# Mutations in a nanobody designed against a stress-response A/B barrel domain-containing protein

The target is a stress-response A/B barrel domain-containing protein from Bacteroidota.

Target sequence: MKMEKTRNFSHSVLFWLKEPEDVVIRQKFESEAKKLIASSQYAHFSHFGTPAGTDRAVVDNSYTYSMIVTFESVDDHDKYQVEPAHVHFIEQCKELWSKVTIYDVLSL

Starting nanobody (VHH), numbered sequentially along the chain: QVQLVESGGGMVQPGGSLRLSCAASGFISSNDFMSWVRRAPGKGPEWVSVILLRSGAPSYADSVEGRFTISRDNAKNTLYLQMNSLKPEDTALYYCARDEDLYLSDLDYWGQGTQVTVSS

Predicted complex (target, then binder):
């Protein structure tokens, strides 16, 4: 019987806000996103920001915010999805975006 | 199309227990989330508990943690909420909800609710 290496999990979320130029809405989204990152028990590493604006044809700068969160396992990602901090973030913010794109990736 | 029907509500004294059921019909994916939400008289909706069906991972609001347990019977396509040590502030109309995707609000489904009343 062979042992399988536990594969780390990365969860990358791109958000397009309905009103990306509204300062009050941006401040609310940023506050809630930072609160989620600070309070999650399962996130291993995180990176939250805006488009860097690098100007090449293959670079998509159309999103408003990017949040990248890593986990040591699929199990930790599943727990993150339901933890109260994440539920709160979704409740406060889901009416603020018009589009979300998610890339979930397992390490090689 | 998904339909959700809650049952098991009733009147109970403080300290008592109730078990709520949510019978689901239609297609439910293992990647779906199912939730209990309550609305007390004169108040807006309050999230109570959520479970990710794929893993069975549950979570609870602070106000109910340690007292309530969410679970699912896959064979019967039924979600449960075991409610112990009930308090008067738990009095509310309890709804079952199904979310295909937490990030998309237009994919949410709701039941009609079941009333829980905790009073002496």

All structures and outcomes described here are computational predictions, and none has been checked by experiment.

1. Mutating binder Ser105 to Asp, in CDR3, gives a variant that comes out behind the starting design in the prediction. Serine rests against target Lys94 and hydrogen-bonds to Glu95, whereas aspartate puts a negative charge near that glutamate. Repulsion in place of a hydrogen bond is the likely cost, and the starting design remains the incumbent, the best so far.

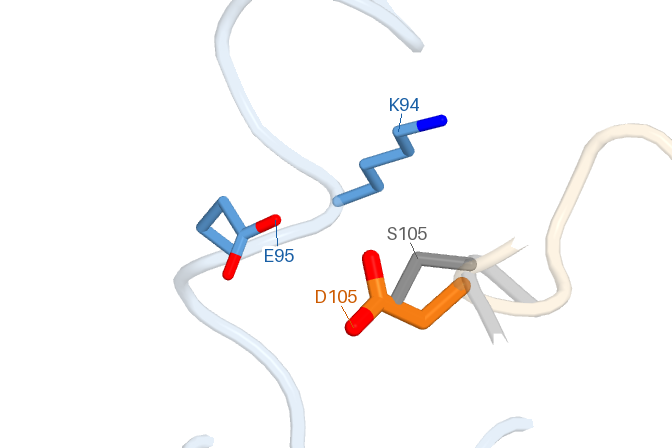
Ser105 to Asp beside target Lys94 and Glu95, with the old side chain gray, the new one orange and target residues blue. Throughout, dashed lines are the polar contacts of just the one model drawn; only those that persist from model to model count as bonds in the text.

2. The variant combining Phe33 to Asn in CDR1 with Ser55 to Arg in CDR2 underperforms by a wide margin in silico. In the incumbent, Phe33 lies against target Gln81 and Val82, and Ser55 against target Asp78. The variant cannot be placed reliably on the target, so its contacts are unknown and neither mutation can be singled out.

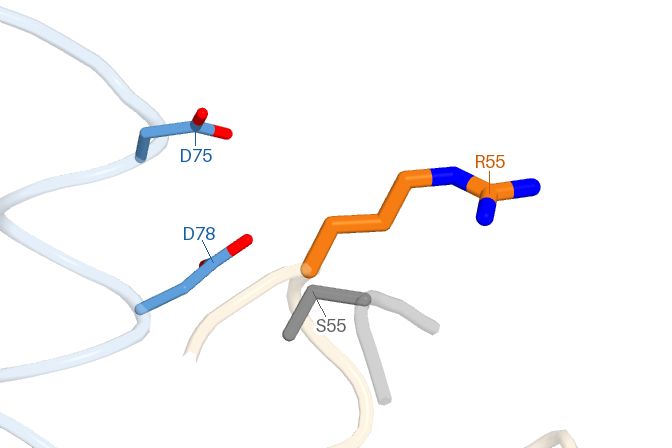
Ser55 to Arg near target Asp75 and Asp78, with the variant superimposed on the earlier design's pose.

3. Pro58 to Asn, in CDR2, comes out far ahead in the prediction and becomes the incumbent. Either residue only grazes target Val82, but the neighbours shift. Binder Ser55 gains a hydrogen bond to target Asp78 and binder Ala57 settles against target Asp78 and Lys79, while binder Ser59 loses its packing against Val82. Removing proline's backbone constraint may let the loop fit this helical surface better.

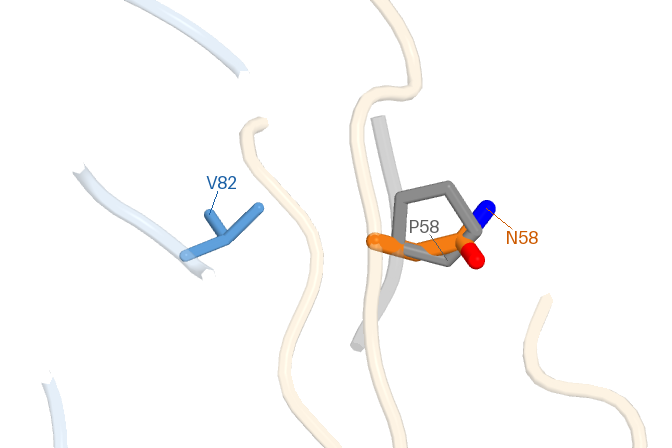
Pro58 to Asn beside target Val82.

4. With Ser59 to Arg in CDR2, the design falls far behind in the prediction. Serine hydrogen-bonds to the backbone of target Val82 and sits against Pro84, while the arginine variant has no dependable modelled pose. A site this close to the target's main chain probably cannot accommodate a long, charged side chain.

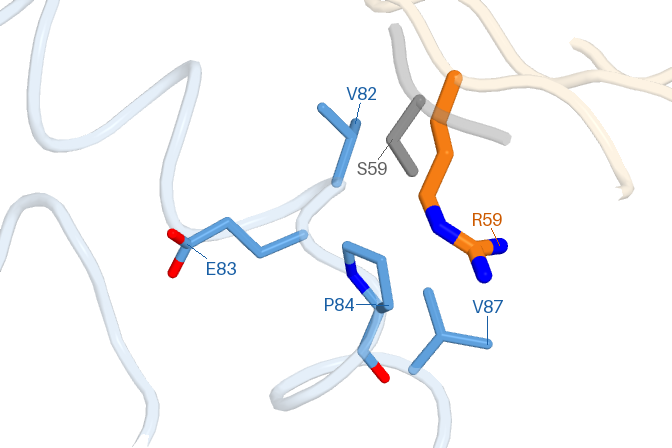
Ser59 to Arg with target Val82, Glu83, Pro84 and Val87.

5. Leu104 to Thr, in CDR3, performs about as well as the incumbent in silico and is not retained. Leucine makes no persistent contact with the target, and threonine only brushes target Lys94. Little appears to be gained or lost with a smaller, more polar side chain here.

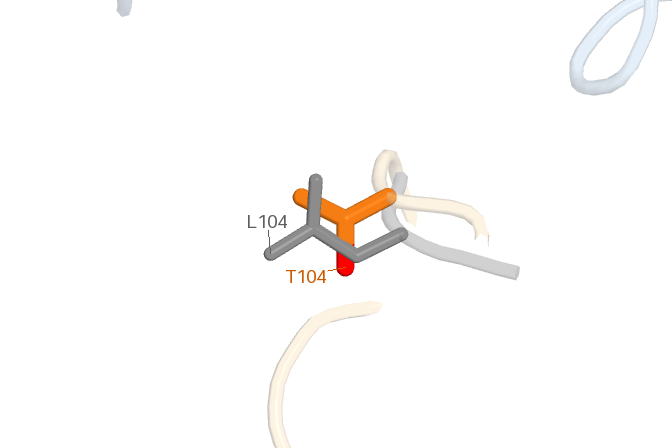
Leu104 to Thr, with no target residue near enough to be drawn.

6. Pairing Asn58 to Leu with Leu107 to Gly in CDR3 leaves the prediction essentially level, and the incumbent stands. Residue 58 still just reaches target Val82, and residue 107 has no lasting target contact in either form. Unless the two effects cancel, the asparagine amide is not essential at position 58.

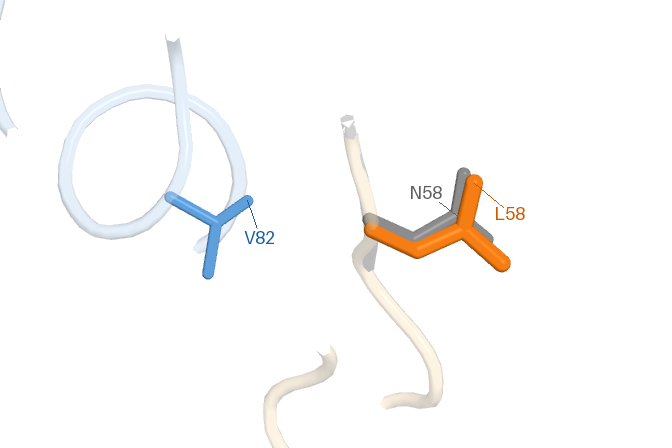
Asn58 to Leu beside target Val82.

7. A variant carrying Asn58 to Thr and Ser105 to His strongly underperforms in silico. Threonine keeps the marginal contact with target Val82, but histidine gives up both the packing against target Lys94 and the hydrogen bond to Glu95. That loss is a plausible cause, although an effect of threonine on CDR2 cannot be excluded.

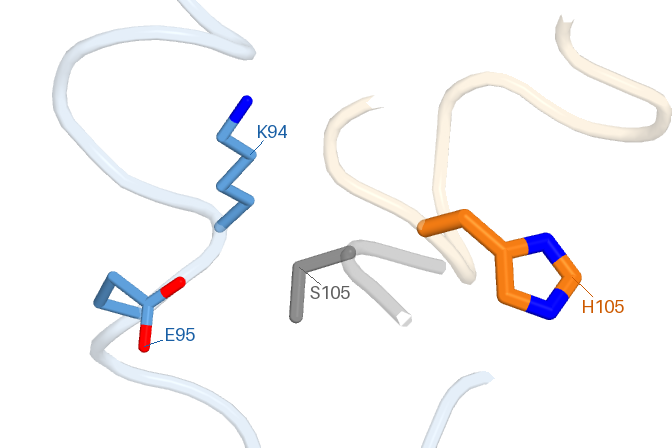
Ser105 to His with target Lys94 and Glu95.

8. Asn58 to Ala together with Leu104 to Tyr comes out behind in the prediction. Alanine skims target Val82 as asparagine does, and tyrosine adds only a faint contact with target Trp97 where leucine has no steady partner. These small differences do not explain the decline.

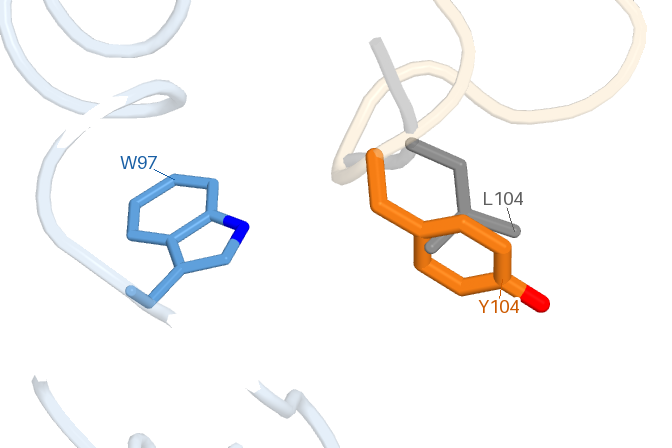
Leu104 to Tyr near target Trp97.

9. On its own, Asn58 to Trp underperforms the incumbent in silico. The large indole makes no more of target Val82 than asparagine does, so the contacts offer no clear reason. Position 58 may act through the shape of CDR2, which a very bulky residue could disturb.

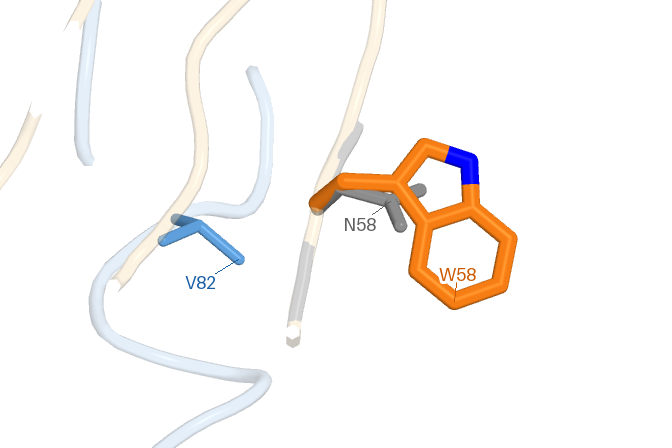
Asn58 to Trp beside target Val82.

10. Mutating Ser55 to Glu and, in CDR3, Leu102 to Thr puts the design far behind in the prediction. Glutamate replaces a hydrogen bond to target Asp78 with a negative charge close to both Asp75 and Asp78. Threonine keeps leucine's contact with target Ile90 but loses Gln81. Repulsion from the acidic patch probably contributes, though the mutations are not tested separately.

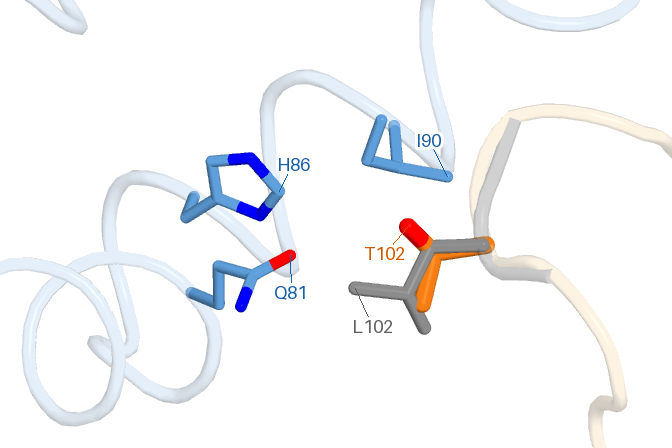
Leu102 to Thr with target Gln81, His86 and Ile90.

11. Phe33 to Ile, combined with Arg54 to Glu in CDR2, underperforms heavily in silico. The aromatic packing against target Gln81 and Val82 disappears, as does the arginine's salt bridge to target Asp78, and neither replacement finds a stable contact. Either loss could matter, and glutamate is chemically a poor partner for an aspartate.

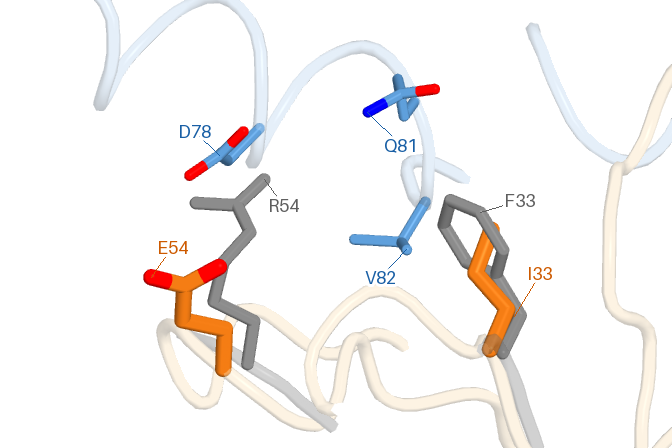
Phe33 to Ile and Arg54 to Glu with target Asp78, Gln81 and Val82.

12. The prediction places Ser55 to Phe plus Ser105 to Pro far behind the incumbent. The serines hydrogen-bond to target Asp78 and Glu95, respectively, and neither new side chain can do so. Phenylalanine merely brushes Asp78, and proline makes only glancing contact with target Lys94 and Glu95. This fits a preference for small hydrogen-bond donors beside these carboxylates, without showing which site matters more.

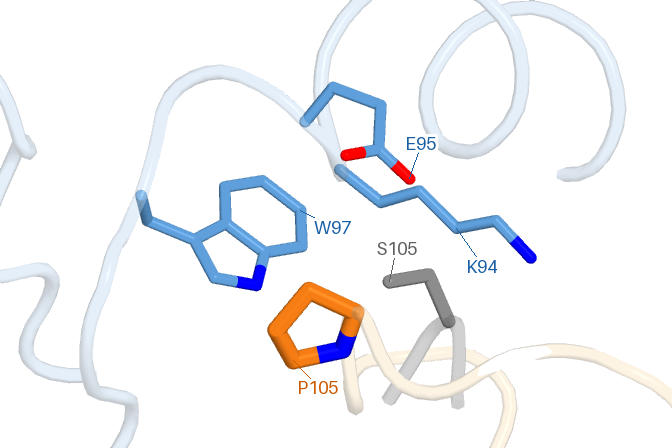
Ser105 to Pro with target Lys94, Glu95 and Trp97.

13. The single mutation Phe33 to Leu comes out behind in the prediction. Phenylalanine covers target Gln81 and Val82, while leucine scarcely reaches Val82. Since isoleucine also loses this packing in variant 11, hydrophobicity alone seems insufficient, and the ring's reach and flat face probably matter.

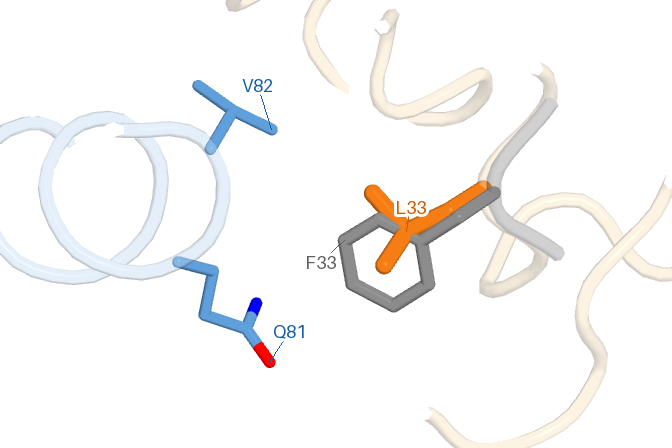
Phe33 to Leu with target Gln81 and Val82.

14. Asn58 to Pro, accompanied by Leu107 to Gly, greatly underperforms in silico. Contacts at the mutated positions are unchanged, but binder Ser55 loses its hydrogen bond to target Asp78, binder Ala57 leaves that aspartate, and binder Ser59 shifts its packing from target Pro84 back to Val82. This largely reverses variant 3. Because Gly107 is tolerated in variant 6, proline is the likely cause.

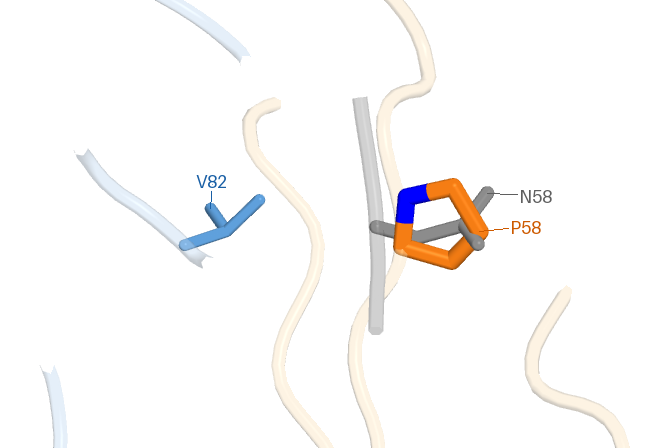
Asn58 to Pro beside target Val82.

15. Val50 to Phe, in CDR2, ends up far behind in the prediction. Valine packs against target Val82, and phenylalanine keeps that contact while also reaching Val87, so lost packing at this position does not account for the result. The ring may be too large for the space, straining the fit around it.

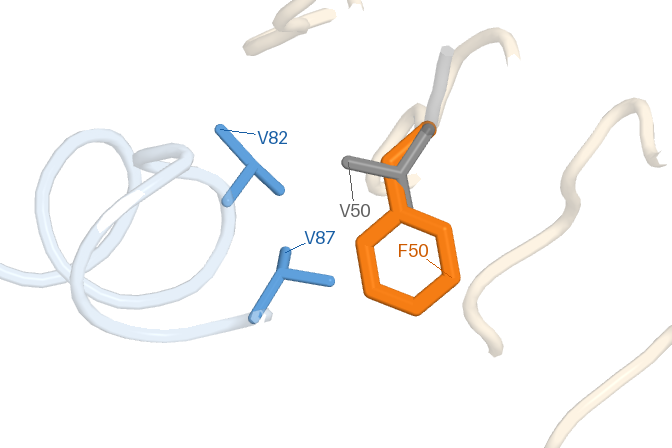
Val50 to Phe with target Val82 and Val87.

16. The CDR3 mutations Leu102 to Arg and Asp108 to Ile are together roughly on a par with the incumbent in silico and are not carried forward. Arginine exchanges packing against target Gln81 and Ile90 for a hydrogen bond to the Gln81 backbone. Isoleucine loses the aspartate's salt bridge to target Lys94 and only grazes that residue. The changes may offset each other, or each may matter little.

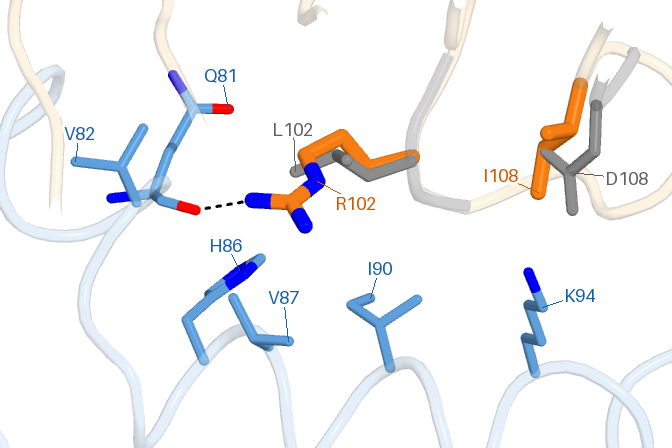
Leu102 to Arg and Asp108 to Ile with target Gln81, Val82, His86, Val87, Ile90 and Lys94.

17. With Tyr103 to Lys in CDR3, the design underperforms severely in silico. Tyrosine nestles among target Phe15, His86, Ile90, Trp97, Val100 and Ile102, hydrogen-bonds to His11 and His86, and makes a backbone hydrogen bond to Trp97. Lysine has only slight contact with target Ile90, Lys94 and Trp97. This largely hydrophobic pocket appears to suit a ring with a polar tip much better than a flexible, charged chain.

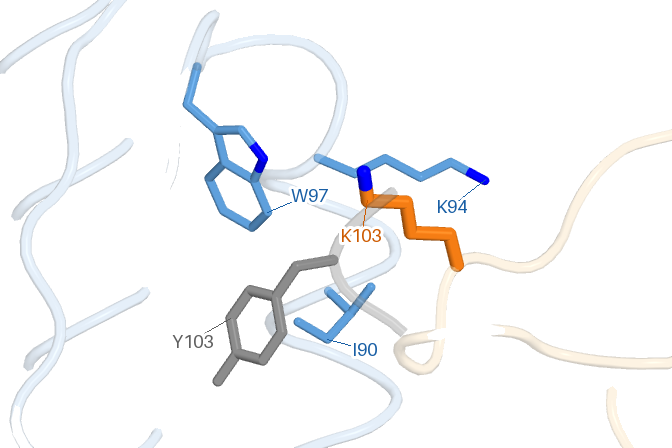
Tyr103 to Lys with target Ile90, Lys94 and Trp97, the old binder superimposed on the new pose.

18. Asp106 to Glu with Asp108 to Thr, both in CDR3, outperforms the incumbent in silico and replaces it. Residue 106 has no persistent target contact before or after, and threonine gives up the salt bridge to target Lys94 without finding another partner. The contacts do not explain the gain, and neither mutation can be credited alone. Together with variant 16, the result suggests that this salt bridge is dispensable.

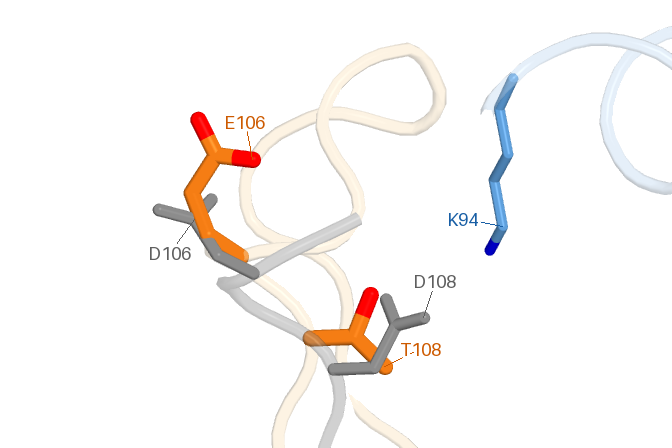
Asp106 to Glu and Asp108 to Thr with target Lys94.

The best design overall is variant 18, which carries Pro58 to Asn, Asp106 to Glu and Asp108 to Thr. It comes out far ahead of the starting nanobody in the prediction, and its interface is modelled with confidence.

Final sequence: QVQLVESGGGMVQPGGSLRLSCAASGFISSNDFMSWVRRAPGKGPEWVSVILLRSGANSYADSVEGRFTISRDNAKNTLYLQMNSLKPEDTALYYCARDEDLYLSELTYWGQGTQVTVSS

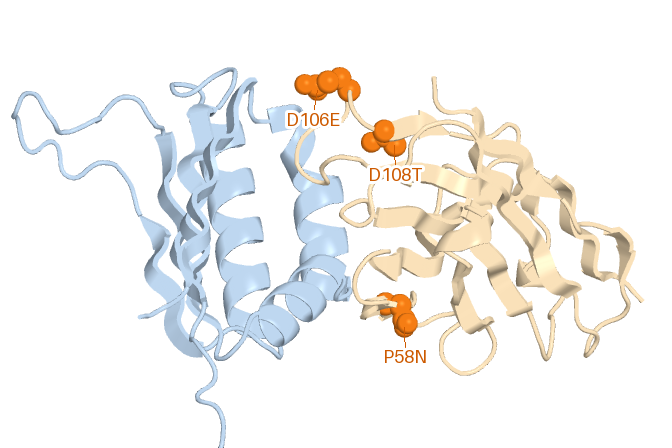
The final complex, with the target pale blue, the binder pale orange and the side chains that differ from the start shown as orange spheres.

Against this target, the predictions favor a binder anchored by Tyr103, whose ring and hydroxyl suit the pocket formed by target His11, Phe15, His86, Ile90, Trp97, Val100 and Ile102. Around target Gln81 and Val82, they favor an aromatic ring at binder position 33, a compact hydrophobic residue at 50 and a small hydrogen-bonding residue at 59. Binder Leu102 also rests on Gln81, though it may be replaceable. Framework Trp47 covers target Pro84 and Val87, and binder Leu52 meets target Asp78, but neither is varied.

The target's acidic residues appear best met by positive charge or small donors: binder Arg54 and Ser55 at target Asp78, and binder Ser105 at target Glu95, although the evidence for 54 and 55 comes from paired mutations. Binder position 58 seems to work indirectly, with asparagine letting Ser55 and Ala57 engage the target helix. The predictions disfavor proline or tryptophan at 58, bulky residues at 50 or 59, loss of the rings at 33 or 103, and negative charge facing target Glu95 or, less certainly, Asp75 and Asp78.